Designing a minibinder against photosystem reaction center subunit H

The binder covers a surface of photosystem reaction center subunit H from Erythrobacteraceae where helices display methionine, histidine, tyrosine and asparagine side chains beside a loop bearing an arginine.

Target sequence: MGRDEGHNLIASDRVEGTNVYRPDGERIGRIRRFMVGKRTGQVEYAVMSFGGFLGMGEELRPVPWEALDYDVNKGGYIVSAEEDALQNSPYIRENSEPAWDRAYGMHVYGYWGIPY

Starting binder, 94 residues: MLKKYKVIIVIKGKSKKVEFDAKDNKELLIKVLEYLKSLDLDIDISDVDFSGFDPDLKEGDYAMIEFETKSGKKIYLFETFDGNNPVVNLVEEN

Backbone model:
């Protein structure tokens, strides 16, 4: 069923829970939520989960929205990043929400090489 | 006691791993700044103020230090502490 998805649009609840892949097709996680500007309506970050790995639980990491590229055939997003680049990216510490302020945005976007 | 740190230095989204020996995070940061200066990034570290640096920074937290280049541009160094594997993210304002 594609009622909540158009040619160039996706319903917000379809983005949440959407799979995230590497370019080679490996599923590496899911979109858990996004941080949307209260006044602009624009997504600034996708908070994605990586699956648990080698004794580590599921990790939540903010990714600039512009670092994701939607693939209609997979029905999900592609992140073109090396494994250690993802593993070393900023993460959201358990029970401690970041401030989501300008400094945090510069940190996250700068890590990914994307202007904030 | 000296510790060996494997620091991931990120500039404009590109990373490089560099090793430093340092006794604590403050000494490590000084060595990282000297390394960055050696990369011909036009960084002026003469005005860096370490007096507010938190030696008890918890793993996963980050610190931010603001610099100016010799040309007057503002840059920010973000350090995410991860034990012996900190990530140092250098971000230019503008």
């Amino acid at each position: 069923m594609g009622r909540d998805e158009g040619h160039n649009l996706i319903a917000s609840d379809r983005v949440e829970g959407t799979n995230v892949y590497r370019p080679d097709g490996e599923r590496i996680g899911r979109i858990r939520r996004f941080m949307v500007g209260k006044r602009t309506g624009q997504v600034e970050y996708a908070v994605m989960s990586f699956g648990g790995f080698l004794g580590m639980g599921e990790e939540l990491r903010p990714v600039p929205w512009e670092a994701l590229d939607y693939d209609v055939n997979k029905g999900g997003y592609i992140v073109s990043a090396e494994e250690d680049a993802l593993q070393n990216s900023p993460y959201i510490r358990e029970n401690s929400e970041p401030a989501w302020d300008r400094a945090y945005g510069m940190h996250v976007y700068g890590y990914w090489g994307i202007p904030y | 006691m000296l510790k060996k740190y494997k620091v991931i230095i990120v500039i404009k989204g590109k990373s490089k791993k560099v090793e430093f020996d340092a006794k604590d995070n403050k000494e490590l940061l000084i060595k990282v700044l000297e390394y960055l200066k050696s990369l011909d990034l036009d960084i002026d570290i003469s005005d860096v103020d370490f007096s507010g640096f938190d030696p008890d920074l918890k793993e996963g937290d980050y610190a931010m230090i603001e610099f100016e280049t010799k040309s007057g541009k503002k840059i920010y160094l973000f350090e995410t502490f991860d034990g012996n594997n900190p990530v140092v993210n250098l971000v230019e304002e503008n």

All structures and binding outcomes here are computer predictions rather than measurements. Each mutant is made from, and compared with, the reference: the best design so far, initially the starting binder. Substitutions always refer to the binder.

In the model, does E59Q+V87K tighten or loosen the complex? It loosens it greatly. Binder loop residue Glu59 grazes target Tyr91 and Arg93 in the reference, while binder Val87, on strand 5, grazes target Asn88 and Tyr111. The mutant cannot be placed reliably, so any reason is an inference, but removing negative charge near an arginine and adding a long, charged lysine could both be costly.

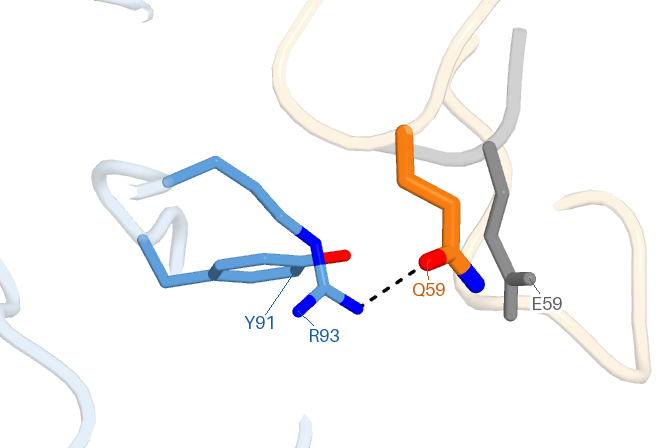
E59Q near target Tyr91 and Arg93, with the old side chain gray, the new one orange and target residues blue. Each close-up shows one of several predicted models, with close polar atoms joined by dashes; the discussion ignores those that don't recur across predictions.

Does G13K+F78A help or harm predicted binding? It harms it severely. Binder Phe78, on strand 4, rests against target Ala103, Met106 and His107, and alanine would leave that space largely empty. Lysine may also crowd the place where binder Gly13 skims target Gly110 through Gly113. No dependable arrangement emerges.

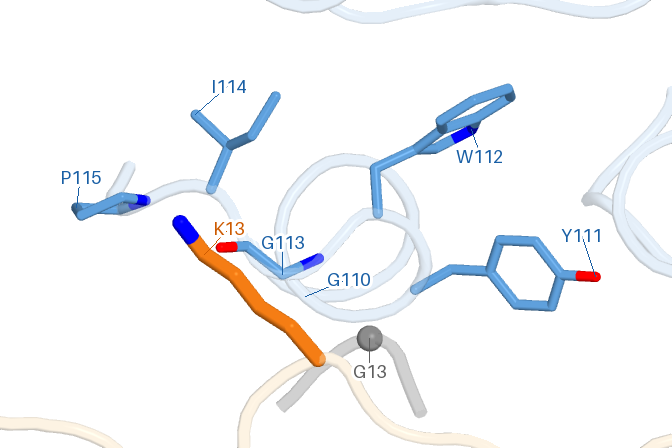
G13K overlaid on the reference pose, near target Gly110 through Pro115.

For modelled binding, is E59Q+V91P an upgrade or a downgrade? A large downgrade, with uncertain placement. Binder Val91 normally meets target Met106, and proline, lacking a backbone amide hydrogen, may disturb strand 5. E59Q could also contribute.

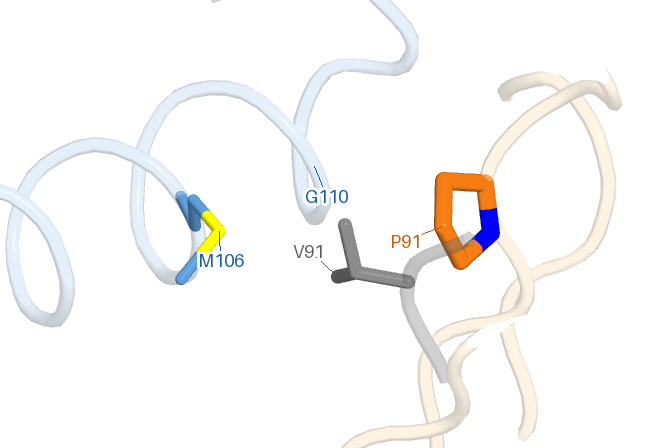
V91P overlaid on the reference pose, near target Met106 and Gly110.

Does V87T+N89D tighten or loosen the computed complex? It loosens it sharply, leaving no trustworthy structure. In the reference, binder Asn89 hydrogen-bonds to the backbone and side chain of target His107 and lies against target Tyr111. Aspartate lacks the amide's hydrogen-bond donor, a plausible cause, although threonine also makes binder position 87 more polar.

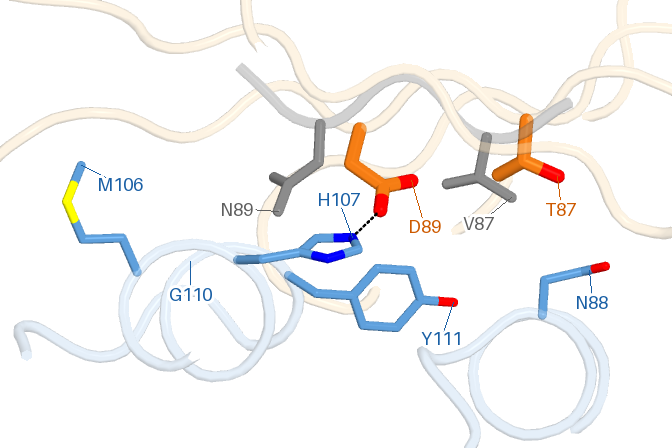
N89D and V87T near target Asn88, His107 and Tyr111.

Is V10Y+F78W expected to help or harm binding? It harms it badly. Binder Val10, on strand 1, already touches target Tyr111, and binder Phe78 already fits against the same helix. Enlarging both may overfill the interface, though the new contacts cannot be established.

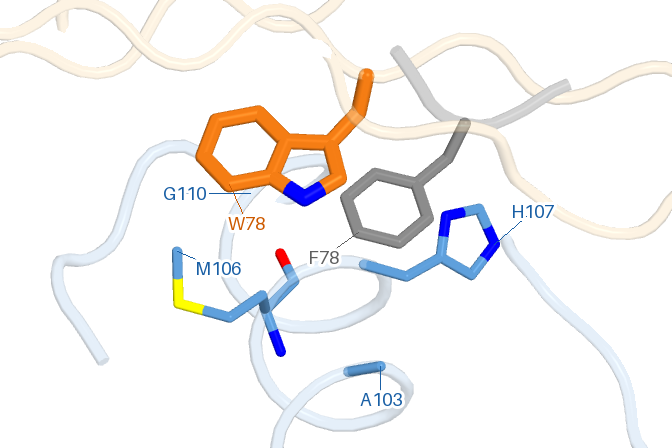
F78W near target Ala103, Met106 and His107.

Is I8L+D61Q a predicted upgrade or downgrade? A steep downgrade. Leucine keeps the contact that binder Ile8 makes with target Asn88, but neutral glutamine loses the salt bridge from binder Asp61 to target Arg93 and finds no lasting partner. The lost charge pair probably contributes, although its effect is not isolated.

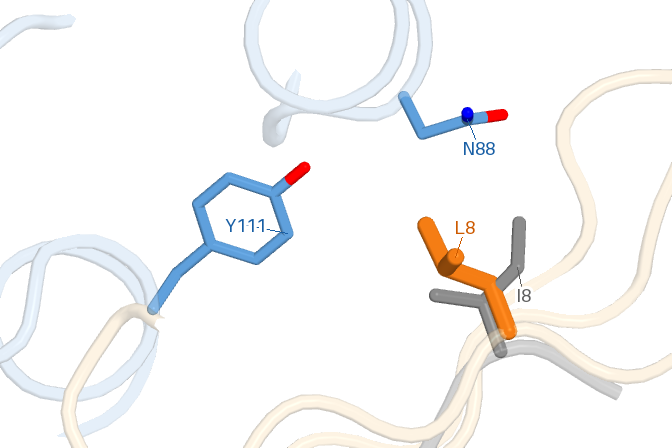
I8L near target Asn88 and Tyr111.

In the model, does D61E+V91H tighten or loosen the complex? It loosens it greatly, and the binder's position becomes uncertain. Glutamate keeps the charge but may be too long to meet target Arg93 well. Histidine puts a larger, polar ring where valine offers a nonpolar contact to target Met106.

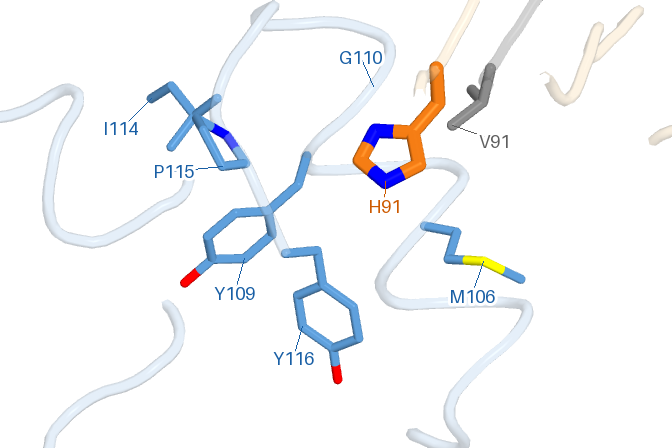
V91H near target Met106, Tyr109 and Gly110.

Does M64Y+N89V help or harm computed binding? It harms it severely, with no convincing fit. Valine cannot reproduce the side-chain hydrogen bonds from binder Asn89 to target His107. Binder Met64, on strand 3, only brushes target Ala103, and a rigid tyrosine there might add crowding.

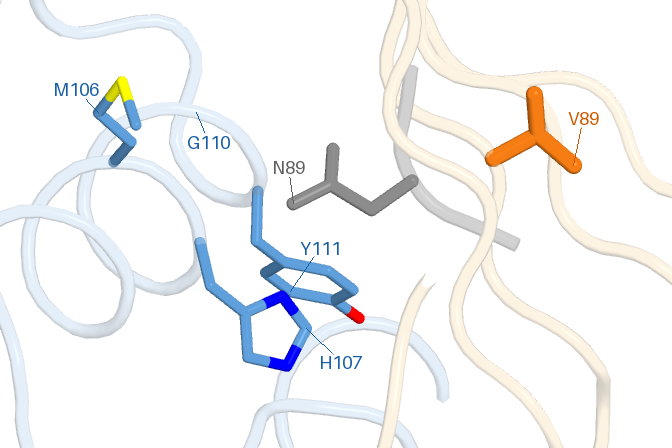
N89V overlaid on the reference pose, near target Met106, His107 and Tyr111.

For predicted binding, is K17Q+F78Y an upgrade or a downgrade? A large downgrade, without a reliable structure. Tyrosine may bury an unpartnered hydroxyl near target Ala103 and Met106. Glutamine also removes the positive charge of binder Lys17, on strand 2, which lightly touches target Asp84.

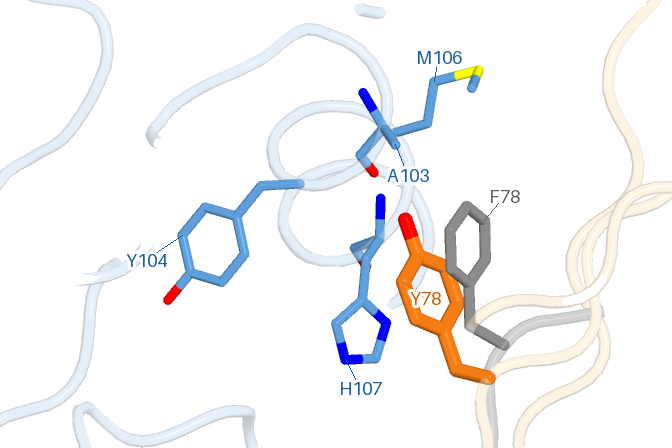
F78Y overlaid on the reference pose, near target Ala103, Tyr104, Met106 and His107.

Does F78L+V87I tighten or loosen the modelled complex? It loosens it sharply, and the contacts are unresolved. Both substitutions stay nonpolar, but leucine may cover target Ala103, Met106 and His107 less well than a flat phenyl ring. A need for that exact shape would fit the alanine, tryptophan and tyrosine mutants too.

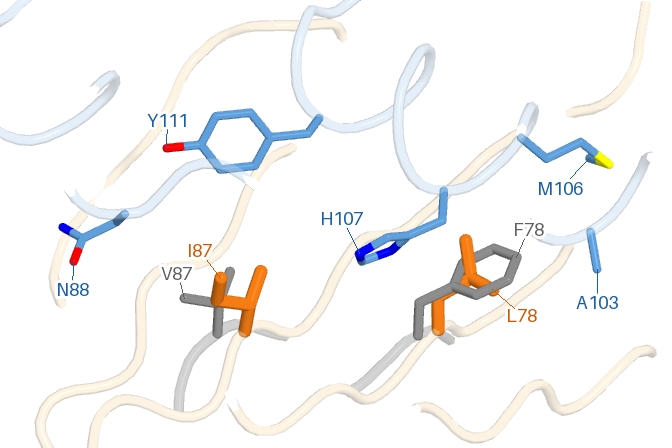
F78L and V87I near target Asn88, Ala103, Met106, His107 and Tyr111.

Is D61F+Y62F predicted to help or harm binding? It harms it badly, leaving the placement in doubt. Phenylalanine cannot form a salt bridge with target Arg93. Binder loop residue Tyr62, which leans on target Tyr104 and His107, also loses its hydroxyl, and either loss could matter.

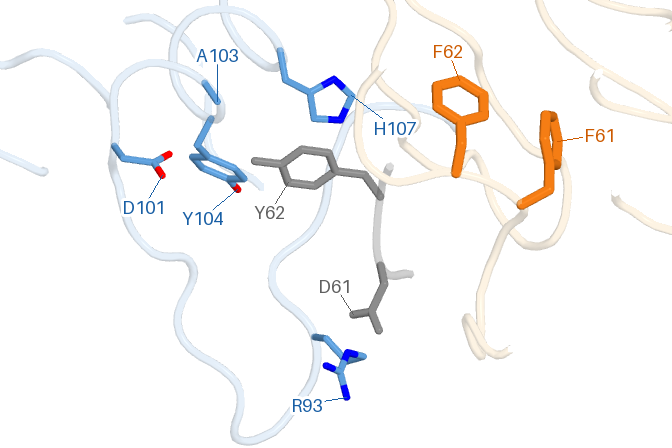
Y62F and D61F overlaid on the reference pose, near target Arg93, Tyr104 and His107.

For computed binding, is I8A+V87I an upgrade or a downgrade? A downgrade. Binder Ala8 scarcely reaches target Asn88, while binder Ile87 gains a fuller contact with it. That gain apparently fails to compensate for the shorter side chain on strand 1.

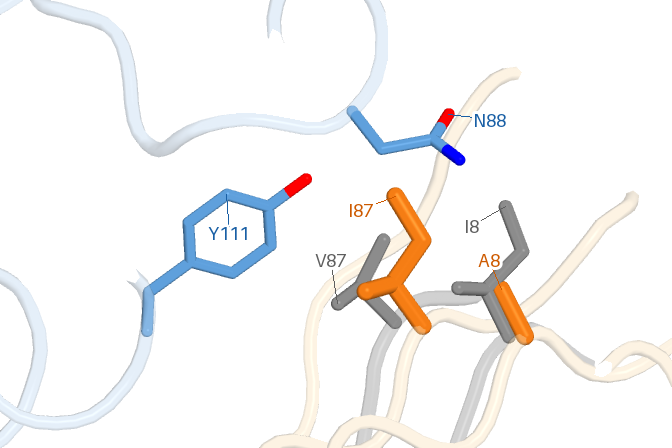
V87I and I8A near target Asn88 and Tyr111.

In the model, does I8Y+P86V tighten or loosen the complex? It tightens it, and this mutant becomes the reference. Where isoleucine meets only target Asn88, binder Tyr8 spreads across target Asp84, Ala85, Asn88 and Tyr111 and hydrogen-bonds to the Ala85 backbone. A broad ring with a polar tip seems to suit this partly polar patch. Binder Val87 and Asn89 also settle against target Asn88 and His107, respectively, although binder Asp61 loses its salt bridge, so that pair is not indispensable. Binder position 86 makes no persistent contact before or after, but replacing its proline may help strand 5 adjust.

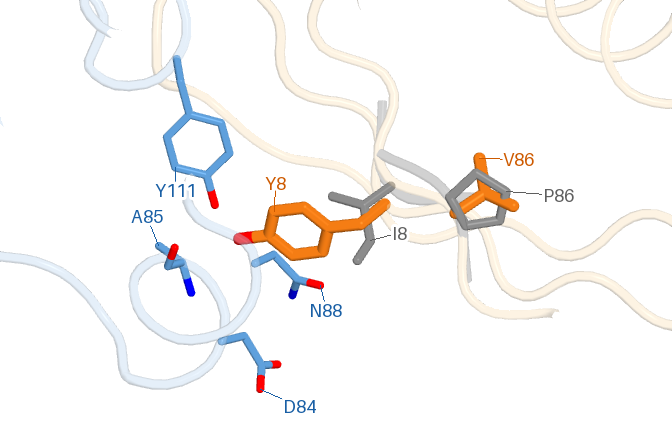
I8Y and P86V with target Asp84, Ala85, Asn88 and Tyr111.

Does L39N+E59D help or harm predicted binding? It helps, and both substitutions join the reference. Binder Glu59 only brushes target Arg93, whereas Asp59 hydrogen-bonds to it through its own backbone. Binder Lys58 now lies against that arginine and binder Asp61 regains its salt bridge, while the one between binder Glu93 and target Arg102 disappears. The shorter acid may seat the loop better, though L39N, on helix 1 and without lasting target contact, could act indirectly.

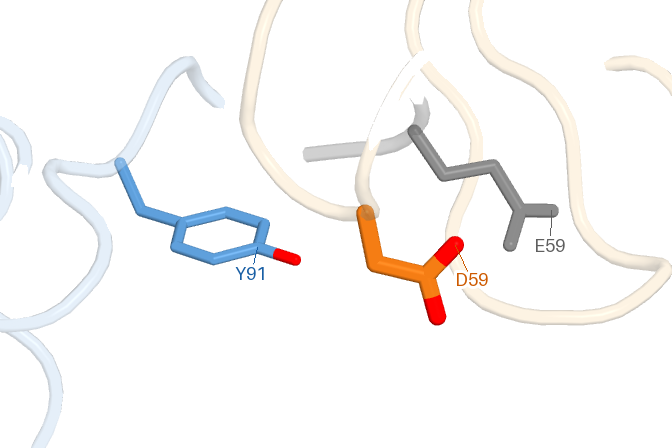
E59D with target Tyr91.

For modelled binding, is S38K+K58P an upgrade or a downgrade? A downgrade. Proline loses the lysine's contact with target Arg93, and the backbone hydrogen bonds from binder Asp59 and Gly60 to target Arg93 and Tyr91 vanish, suggesting a reshaped loop. Binder Asn89 also sits less snugly against target His107. Binder position 38, on helix 1, has no stable target contact in either form.

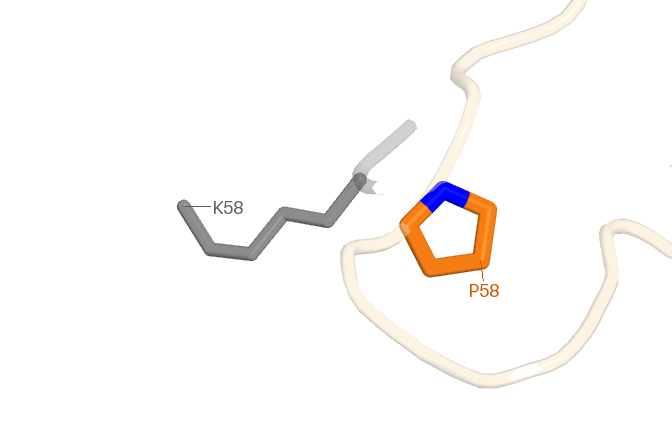
K58P, with the reference binder overlaid on the mutant's pose.

Does L2E+N89V tighten or loosen the computed complex? It loosens it greatly, with no credible arrangement. Binder Leu2 has no regular target contact, so suspicion falls on losing the asparagine's hydrogen bonds to target His107, consistent with the other mutants at binder position 89.

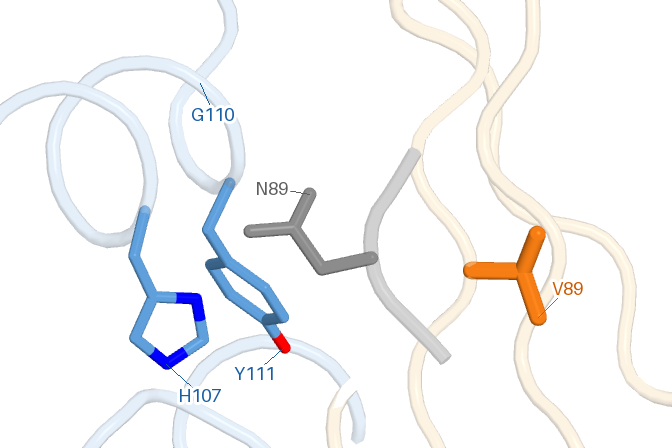
N89V overlaid on the reference pose, near target His107, Gly110 and Tyr111.

The best design carries I8Y+L39N+E59D+P86V. Its interface is modelled with confidence, and it is predicted to bind far better than the starting binder.

Final sequence: MLKKYKVYIVIKGKSKKVEFDAKDNKELLIKVLEYLKSNDLDIDISDVDFSGFDPDLKDGDYAMIEFETKSGKKIYLFETFDGNNVVVNLVEEN

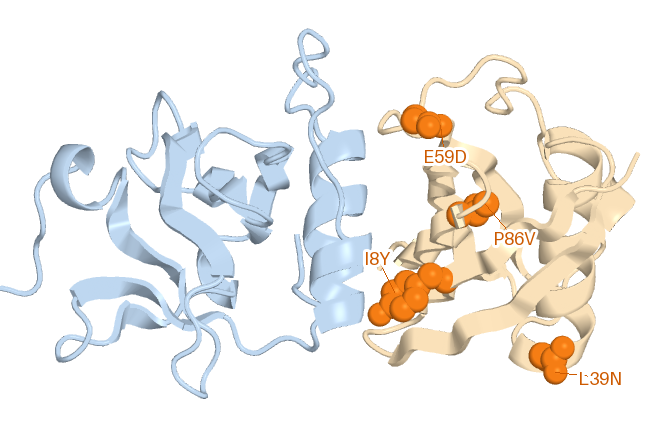
The final complex, with the target pale blue, the binder pale orange and side chains that differ from the start as orange spheres.

The predictions favor a closely fitted, largely nonpolar face against the target helix bearing Met106, His107 and Tyr111, supplied by binder Val10, Tyr62, Tyr76, Phe78, Val87 and Val91, with the amide of binder Asn89 hydrogen-bonding to target His107. They favor a large, polar-tipped aromatic at binder position 8 beside target Asp84 and Asn88, where binder Lys17 adds a salt bridge to the aspartate. Around target Tyr91 and Arg93, they favor the binder loop of Lys58, Asp59, Gly60 and Asp61, offering backbone hydrogen bonds and negative charge. Because substitutions come in pairs, individual preferences remain inferences, but the predictions argue against resizing binder Phe78, replacing binder Asn89 or Asp61, shrinking position 8, or putting proline at position 58 or 91.